Scientist: The target is coenzyme PQQ synthesis protein D (PqqD) from Actinomycetes. Its site spans strands, loops and neighboring helices. Our binder is an antibody Fv, numbered sequentially along each chain.

Target: MILALADGVSFRQTNTGLVMLFNRVSGIMYELNETAAEIAKIVADGATRLDELVDRMCVAFDGDSALIGEDTRRFVSDFIKLGIVTAREGED

Starting design: VH: QVQLVQSGAEVKKPGSSVKVSCEASGVSISSGAISWVRQAPGQGLEWMGGIILVFDTPNYAQKFQGRVTITADGLTSTVYMELSRLRSEDTAVYFCARPGTGGIVGVFVFAIWGQGTMVTVSA VL: DIQMTQSPSSLSASVGDRVTITCRASQSISNALNWYQQKPGKAPSLLIFSTSRLQSGVPSRFSGSGSGTDFTLTISSLQPEDFATYYCQQIYSLTVTFGQGTKVEIK

Folding the sequences together gives this model.
């Protein structure tokens, strides 16, 4: 599974490290917490495999790698449902 | 958990102004948005405006443009709504509301509400 | 401004009934629609966001559907505690408008 930001999504980081996302298709502005923000930053840098994303999240955050991985997959699922992230198979 | 606590009820004369406070506890107000929604007796919900805290930029409903001012004080975690040139039609309960503290939240999805502040405008 | 029109303005139903409330936007709002429940003397509470996503703690008998301009809140089996007024809310493009409300009365 290869993840990328959907077309029409923009974001910026504040001075405090918070991330705001605007989805022009849905018209909704979102605020992201620290975990969701890191996922969005990684995916925004370029198309990212889900397993690579999970590995990078386990490096970025302290804690149980299994729990971090589960949370990462849950956030990715939410991002896809909200139309913020797209997922592809078989293109790499 | 996260709570929004509003200032107490007010009785005002026509032509005056009212300033209602909304203090956040259990979370910093450095992020998200705080909106003001009013409800006249027996009537529906009416969005007055809100402030997107990271931008420190208020947005106002067209109906209230020029009469409402929304400000935030990050040091006290308090948002204020001031409504000027009050009329009897401004008699209502005034709520503040904000998004939840989840990981991906729409800034105008009102998961958390204050208790409401009754403002009565009468001669 | 984007106008939100709810139907019906009020309804009476029995416990166990399927209840449907509709909300129509004056222009497309994509899926930027939320639903709230308000009981007398209380602040509103969020039921559904992004058209169909249930807020945490909301019973599964509540569901939302639609897109664009036409949206529906459904209560699959009405319960006595569902006596309330329901509001839709659009949040498209940093604007906010509520529907006028639908009062649900339990027979």
């Amino acid at each position: 599974m290869i993840l990328a930001l959907a077309d029409g999504v923009s974001f910026r980081q504040t001075n405090t490290g918070l991330v705001m996302l605007f989805n022009r298709v849905s018209g909704i502005m979102y605020e992201l917490n620290e975990t969701a923000a890191e996922i969005a930053k990684i995916v925004a840098d370029g198309a990212t495999r889900l397993d690579e994303l999970v590995d990078r999240m386990c490096v970025a955050f302290d804690g149980d790698s299994a729990l971090i991985g589960e949370d990462t997959r849950r956030f990715v699922s939410d991002f896809i449902k909200l139309g913020i992230v797209t997922a592809r198979e078989g293109e790499d | 958990q996260v709570q929004l606590v509003q200032s107490g009820a007010e009785v005002k004369k026509p032509g005056s102004s009212v300033k209602v406070s909304c203090e956040a506890s259990g979370v910093s107000i450095s992020s998200g948005a705080i909106s003001w929604v009013r409800q006249a007796p027996g009537q529906g919900l009416e969005w007055m405006g809100g402030i997107i805290l990271v931008f420190d930029t208020p947005n106002y409903a067209q109906k209230f443009q020029g009469r409402v001012t929304i400000t935030a004080d990050g040091l006290t975690s308090t948002v204020y709504m001031e409504l000027s040139r009050l009329r009897s039609e401004d008699t209502a309960v005034y709520f503040c509301a904000r998004p939840g503290t989840g990981g991906i939240v729409g800034v105008f999805v009102f998961a958390i509400w204050g208790q409401g502040t009754m403002v009565t405008v009468s001669a | 401004d984007i106008q939100m029109t709810q139907s019906p303005s009020s309804l009476s139903a029995s416990v166990g009934d399927r209840v449907t409330i509709t909300c129509r936007a004056s222009q497309s709002i994509s899926n930027a629609l939320n639903w709230y429940q308000q009981k007398p003397g209380k602040a509103p509470s969020l039921l559904i966001f992004s058209t169909s996503r249930l807020q945490s703690g909301v019973p599964s008998r509540f569901s939302g559907s639609g897109s664009g301009t036409d949206f529906t809140l459904t209560i699959s089996s009405l319960q006595p505690e569902d006596f309330a007024t329901y509001y839709c809310q659009q949040i498209y493009s940093l604007t906010v408008t509520f529907g006028q409300g639908t009062k649900v009365e339990i027979k």

Colleague: The structures and binding effects discussed here are all predicted by computation, not measured.

Scientist: What happens with heavy-chain V107P plus light-chain I29L and I91V?

Colleague: That candidate ranks far lower and cannot be placed reliably. Heavy-chain Val107, in CDR-H3, hydrogen-bonds backbone to backbone with target Met29. Proline lacks an amide hydrogen and may break this pairing, though the light-chain substitutions could contribute.

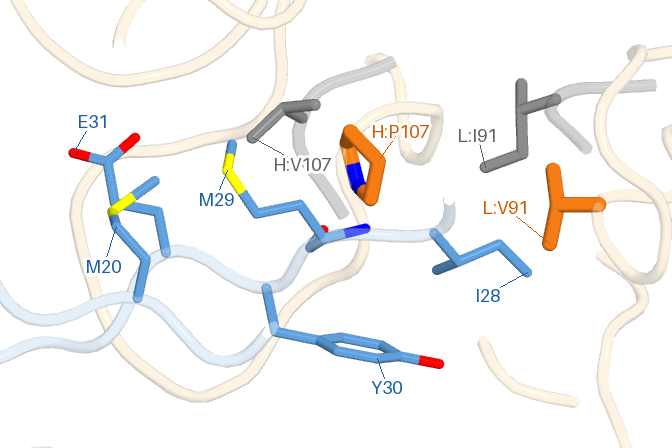
Heavy-chain V107P and light-chain I91V (old side chains gray, new orange) near target Ile28 and Met29 (blue). In every panel, a dashed line is a polar contact in that particular model; some don't hold up in repeat predictions, and the text doesn't count them.

Scientist: And heavy-chain F55L, in CDR-H2?

Colleague: It ranks about level. Phenylalanine rests against target Arg12, Met20 and Met29, whereas leucine only grazes Thr14, and heavy-chain Ser31 loses its hydrogen bond to target Glu31. The contacts don't explain this tolerance.

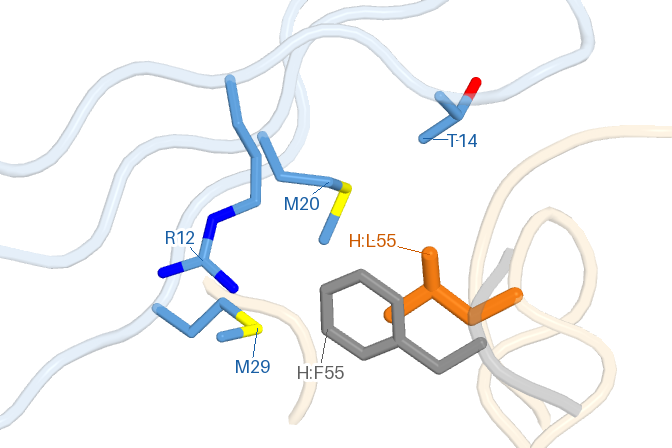
Heavy-chain F55L with target Arg12, Thr14, Met20 and Met29.

Scientist: What about heavy-chain I104H, in CDR-H3?

Colleague: The calculation strongly disfavors it, finding no dependable binding arrangement. Isoleucine nestles among target Tyr30, Leu32, Phe75, Phe79 and Leu82, a hydrophobic pocket that probably suits polar histidine poorly.

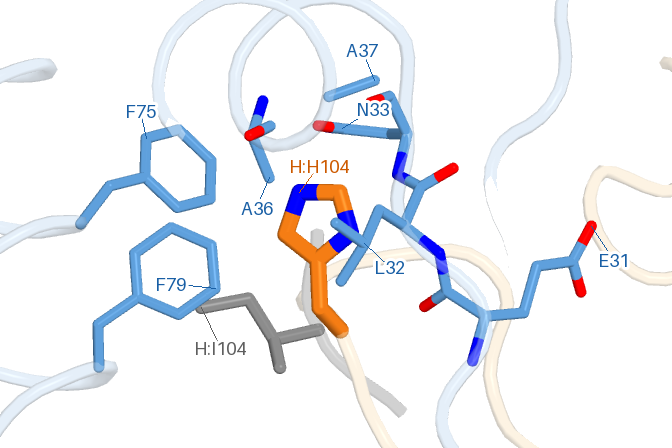
Heavy-chain I104H, laid onto the earlier pose, with target Leu32, Phe75 and Phe79.

Scientist: Light-chain R53M, in CDR-L2?

Colleague: The modelled interface improves, making this the best design so far. A salt bridge to target Asp78 gives way to packing against Lys81 and Leu82. Methionine plausibly suits their nonpolar portions while costing less to desolvate.

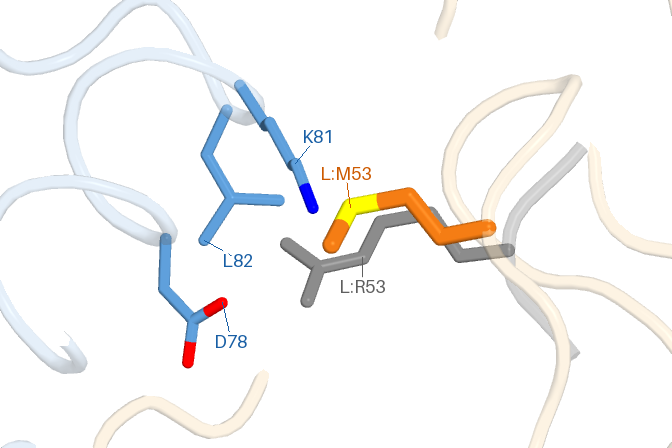
Light-chain R53M with target Asp78, Lys81 and Leu82.

Scientist: Building on that, what does heavy-chain G106I do?

Colleague: The ranking hardly moves, so glycine stays. Isoleucine leans on target Tyr30, which glycine only brushes, but heavy-chain Ile104 loses that contact, perhaps an even trade.

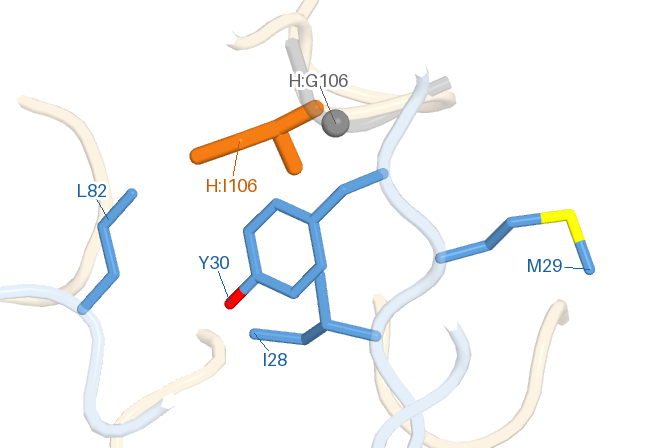
Heavy-chain G106I beside target Ile28, Met29 and Tyr30.

Scientist: And heavy-chain G103Y?

Colleague: It ranks lower. Tyrosine keeps the backbone bond to target Asn33, meets Ala36, Phe75 and Phe79, and hydrogen-bonds to Asp78. However, heavy-chain Ile104 loses target Phe75 and light-chain Met53 loses target Lys81, suggesting that the ring crowds existing packing.

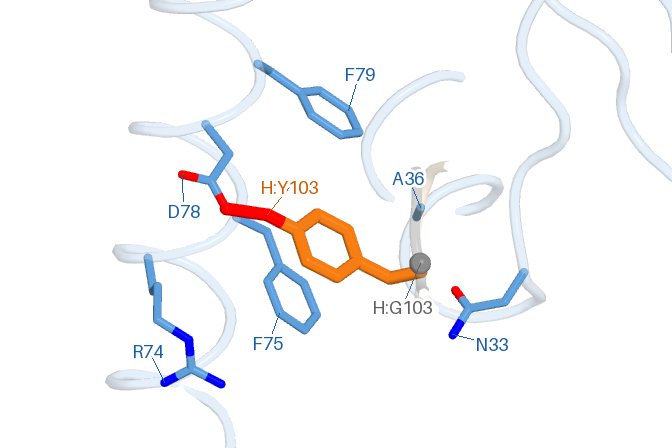
Heavy-chain G103Y with target Asn33, Phe75 and Asp78.

Scientist: How does heavy-chain I104V fare?

Colleague: The modelled interface deteriorates sharply. Valine retains the other pocket contacts but misses target Phe75. Being hydrophobic seems insufficient here without isoleucine's extra carbon.

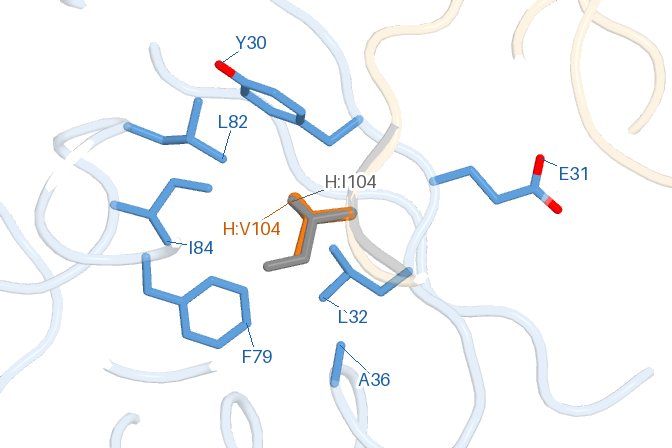
Heavy-chain I104V among target Tyr30, Leu32, Phe79 and Leu82.

Scientist: What about heavy-chain V105N and G106I with light-chain S93K, in CDR-L3?

Colleague: This candidate ranks higher, and all three join R53M in the best design so far. Heavy-chain Asn105 keeps valine's backbone bond to target Glu31, and Ile106 takes over target Tyr30 from Ile104. The backbone bond at light-chain position 93 moves from target Gly27 to Ser26, while some light-chain packing against target Ser26 and Ile28 disappears. G106I alone is neutral, and no single substitution can be credited.

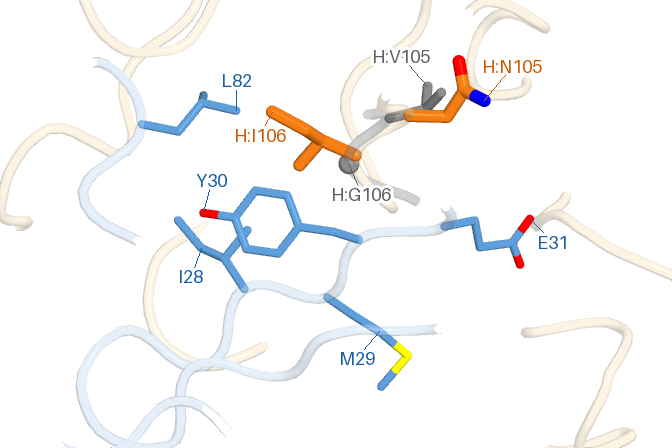
Heavy-chain V105N and G106I with target Tyr30 and Glu31.

Scientist: From there, heavy-chain N105H and V107A with light-chain L94S?

Colleague: They are strongly disfavored by the calculation. Histidine adds a hydrogen bond to target Glu31, and serine adds one to target Gly27. Alanine keeps the backbone bond to target Met29 but loses valine's packing there. That loss may outweigh the polar gains, though it isn't isolated.

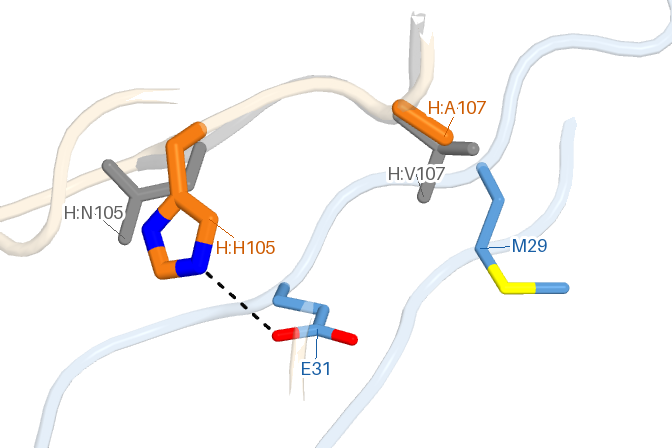
Heavy-chain N105H and V107A with target Met29 and Glu31.

Scientist: Light-chain S30G, in CDR-L1?

Colleague: The ranking is essentially unchanged, and serine remains. In this design, neither residue engages the target consistently.

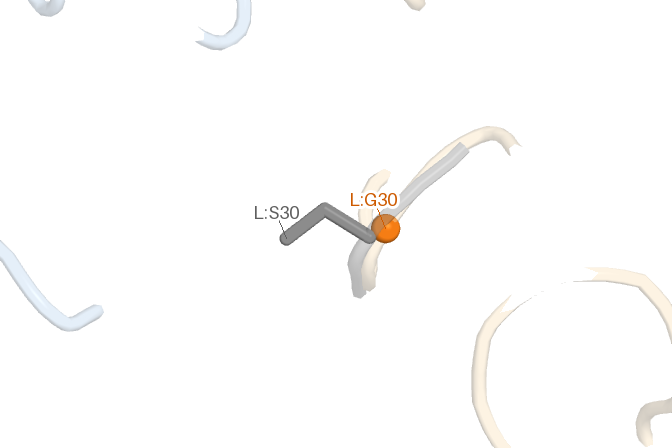
Light-chain S30G, with no target residue close enough to draw.

Scientist: What of heavy-chain I104P with light-chain K93A and L94N?

Colleague: That combination ranks far lower. Proline loses target Leu32, and heavy-chain Gly103 loses its backbone bond to target Asn33. Alanine preserves the bond to target Ser26, while asparagine, like leucine, makes only glancing contact. A distorted CDR-H3 is plausible, but the three effects can't be separated.

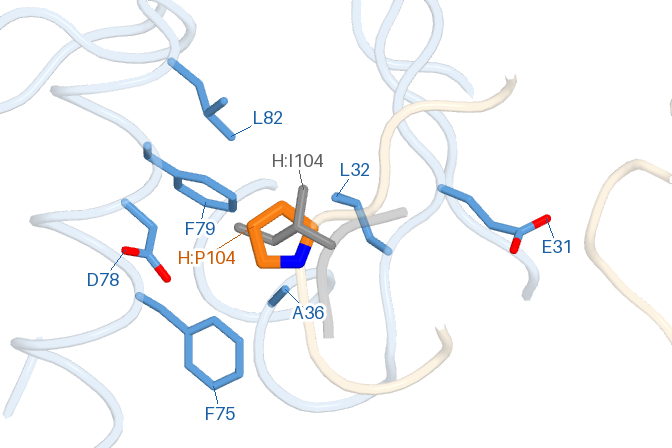
Heavy-chain I104P with target Leu32, Phe75, Phe79 and Leu82.

Scientist: And heavy-chain I106P?

Colleague: It roughly ties, so isoleucine stays. Proline still lies against target Tyr30, and heavy-chain Ile104 and Asn105 gain contacts without evident benefit. This position apparently accommodates a constrained backbone.

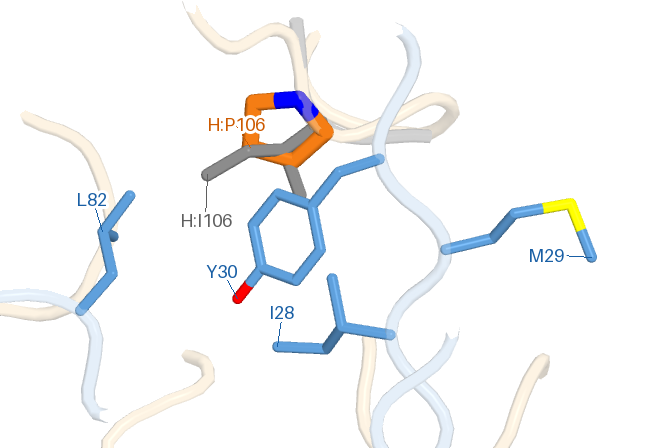
Heavy-chain I106P beside target Ile28, Met29 and Tyr30.

Scientist: How about heavy-chain F55Y?

Colleague: The calculation shows no real preference, and phenylalanine stays. Tyrosine keeps target Met29 but gives up Arg12 and Met20, suggesting those contacts are dispensable.

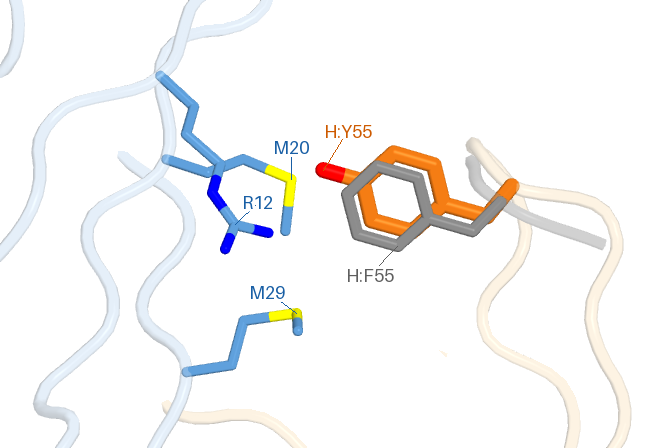
Heavy-chain F55Y with target Arg12, Met20 and Met29.

Scientist: Heavy-chain I104K?

Colleague: It ranks much lower, and the antibody sits differently. Lysine lies against target Ile28 and Tyr30 instead of filling the pocket, probably because burying its charge is costly.

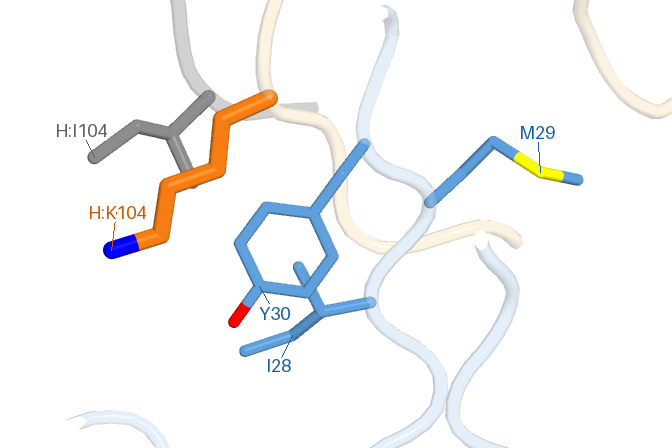
Heavy-chain I104K, with the old binder laid onto the new pose, near target Ile28, Met29 and Tyr30.

Scientist: What does light-chain F49L do, in the framework?

Colleague: The ranking holds steady, and the substitution isn't kept. Only a faint contact with target Leu82 disappears.

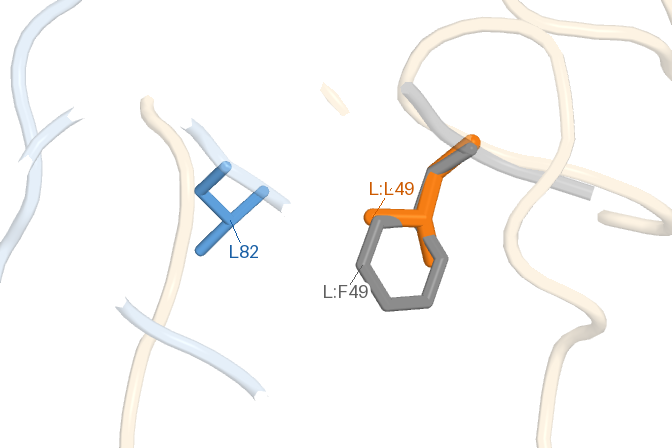
Light-chain F49L near target Leu82.

Scientist: And heavy-chain V107I with light-chain N31T and I91T?

Colleague: The modelled interface deteriorates. Isoleucine retains both interactions with target Met29 and adds Met20, while heavy-chain Ile106 gains target Ile28. The threonines merely exchange one set of marginal contacts for another, so the contacts leave this result unexplained.

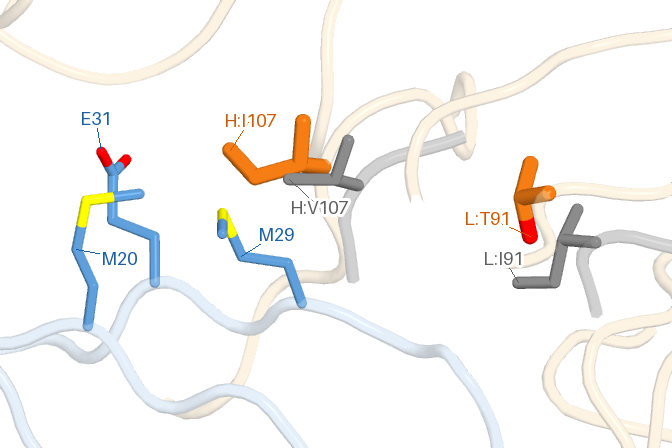
Heavy-chain V107I and light-chain I91T with target Met20, Met29 and Glu31.

Scientist: What about heavy-chain N105T and I106G with light-chain K93F?

Colleague: The calculation disfavors this candidate. Threonine keeps the backbone bond to target Glu31. Phenylalanine reaches target Phe22 and Arg24, shifting its backbone bond from Ser26 to Gly27. Glycine cedes target Tyr30 to heavy-chain Ile104, and light-chain Met53 loses target Asp78. Those losses may outweigh the gains, but the cause is uncertain.

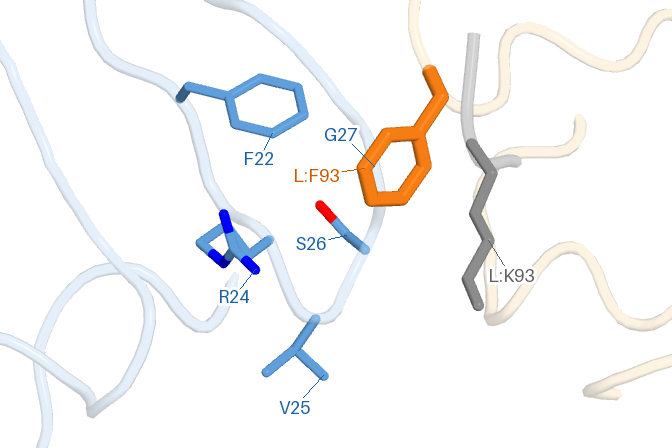
Light-chain K93F with target Phe22, Arg24, Ser26 and Gly27.

Scientist: Which design is best overall?

Colleague: The one carrying heavy-chain V105N and G106I with light-chain R53M and S93K. It ranks far higher than the start, with a confidently predicted interface.

Final design: VH: QVQLVQSGAEVKKPGSSVKVSCEASGVSISSGAISWVRQAPGQGLEWMGGIILVFDTPNYAQKFQGRVTITADGLTSTVYMELSRLRSEDTAVYFCARPGTGGINIVFVFAIWGQGTMVTVSA VL: DIQMTQSPSSLSASVGDRVTITCRASQSISNALNWYQQKPGKAPSLLIFSTSMLQSGVPSRFSGSGSGTDFTLTISSLQPEDFATYYCQQIYKLTVTFGQGTKVEIK

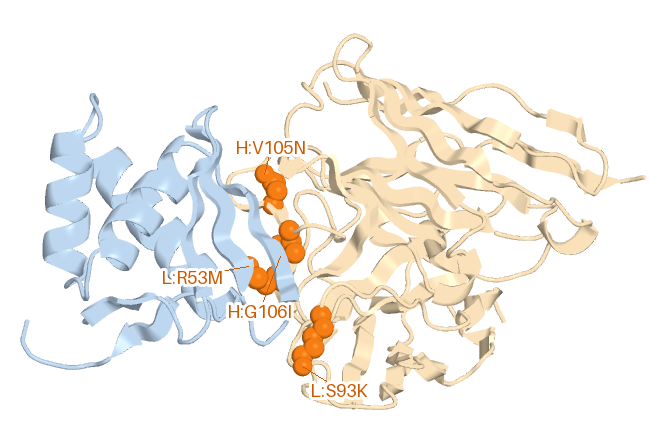
The final complex, with target pale blue, binder pale orange and substituted side chains as orange spheres.

Scientist: So what does this target want from a binder?

Colleague: The predictions favor a CDR-H3 whose backbone, at heavy-chain positions 103, 105 and 107, pairs with target Asn33, Glu31 and Met29. Above all, they favor heavy-chain Ile104 in the pocket of target Leu32, Phe75, Phe79 and Leu82, where shorter, polar and charged replacements all fare much worse. Alongside it, they prefer a small Gly103 and, on evidence from combined substitutions only, a compact hydrophobic Val107.

They also favor nonpolar light-chain Met53 against the target helix, and light-chain Lys93 together with heavy-chain Asn105 and Ile106. Heavy-chain positions 55 and 106 are tolerant. Candidates with proline at heavy-chain 104 or 107 rank poorly, as do several that gain contacts while losing established hydrophobic packing.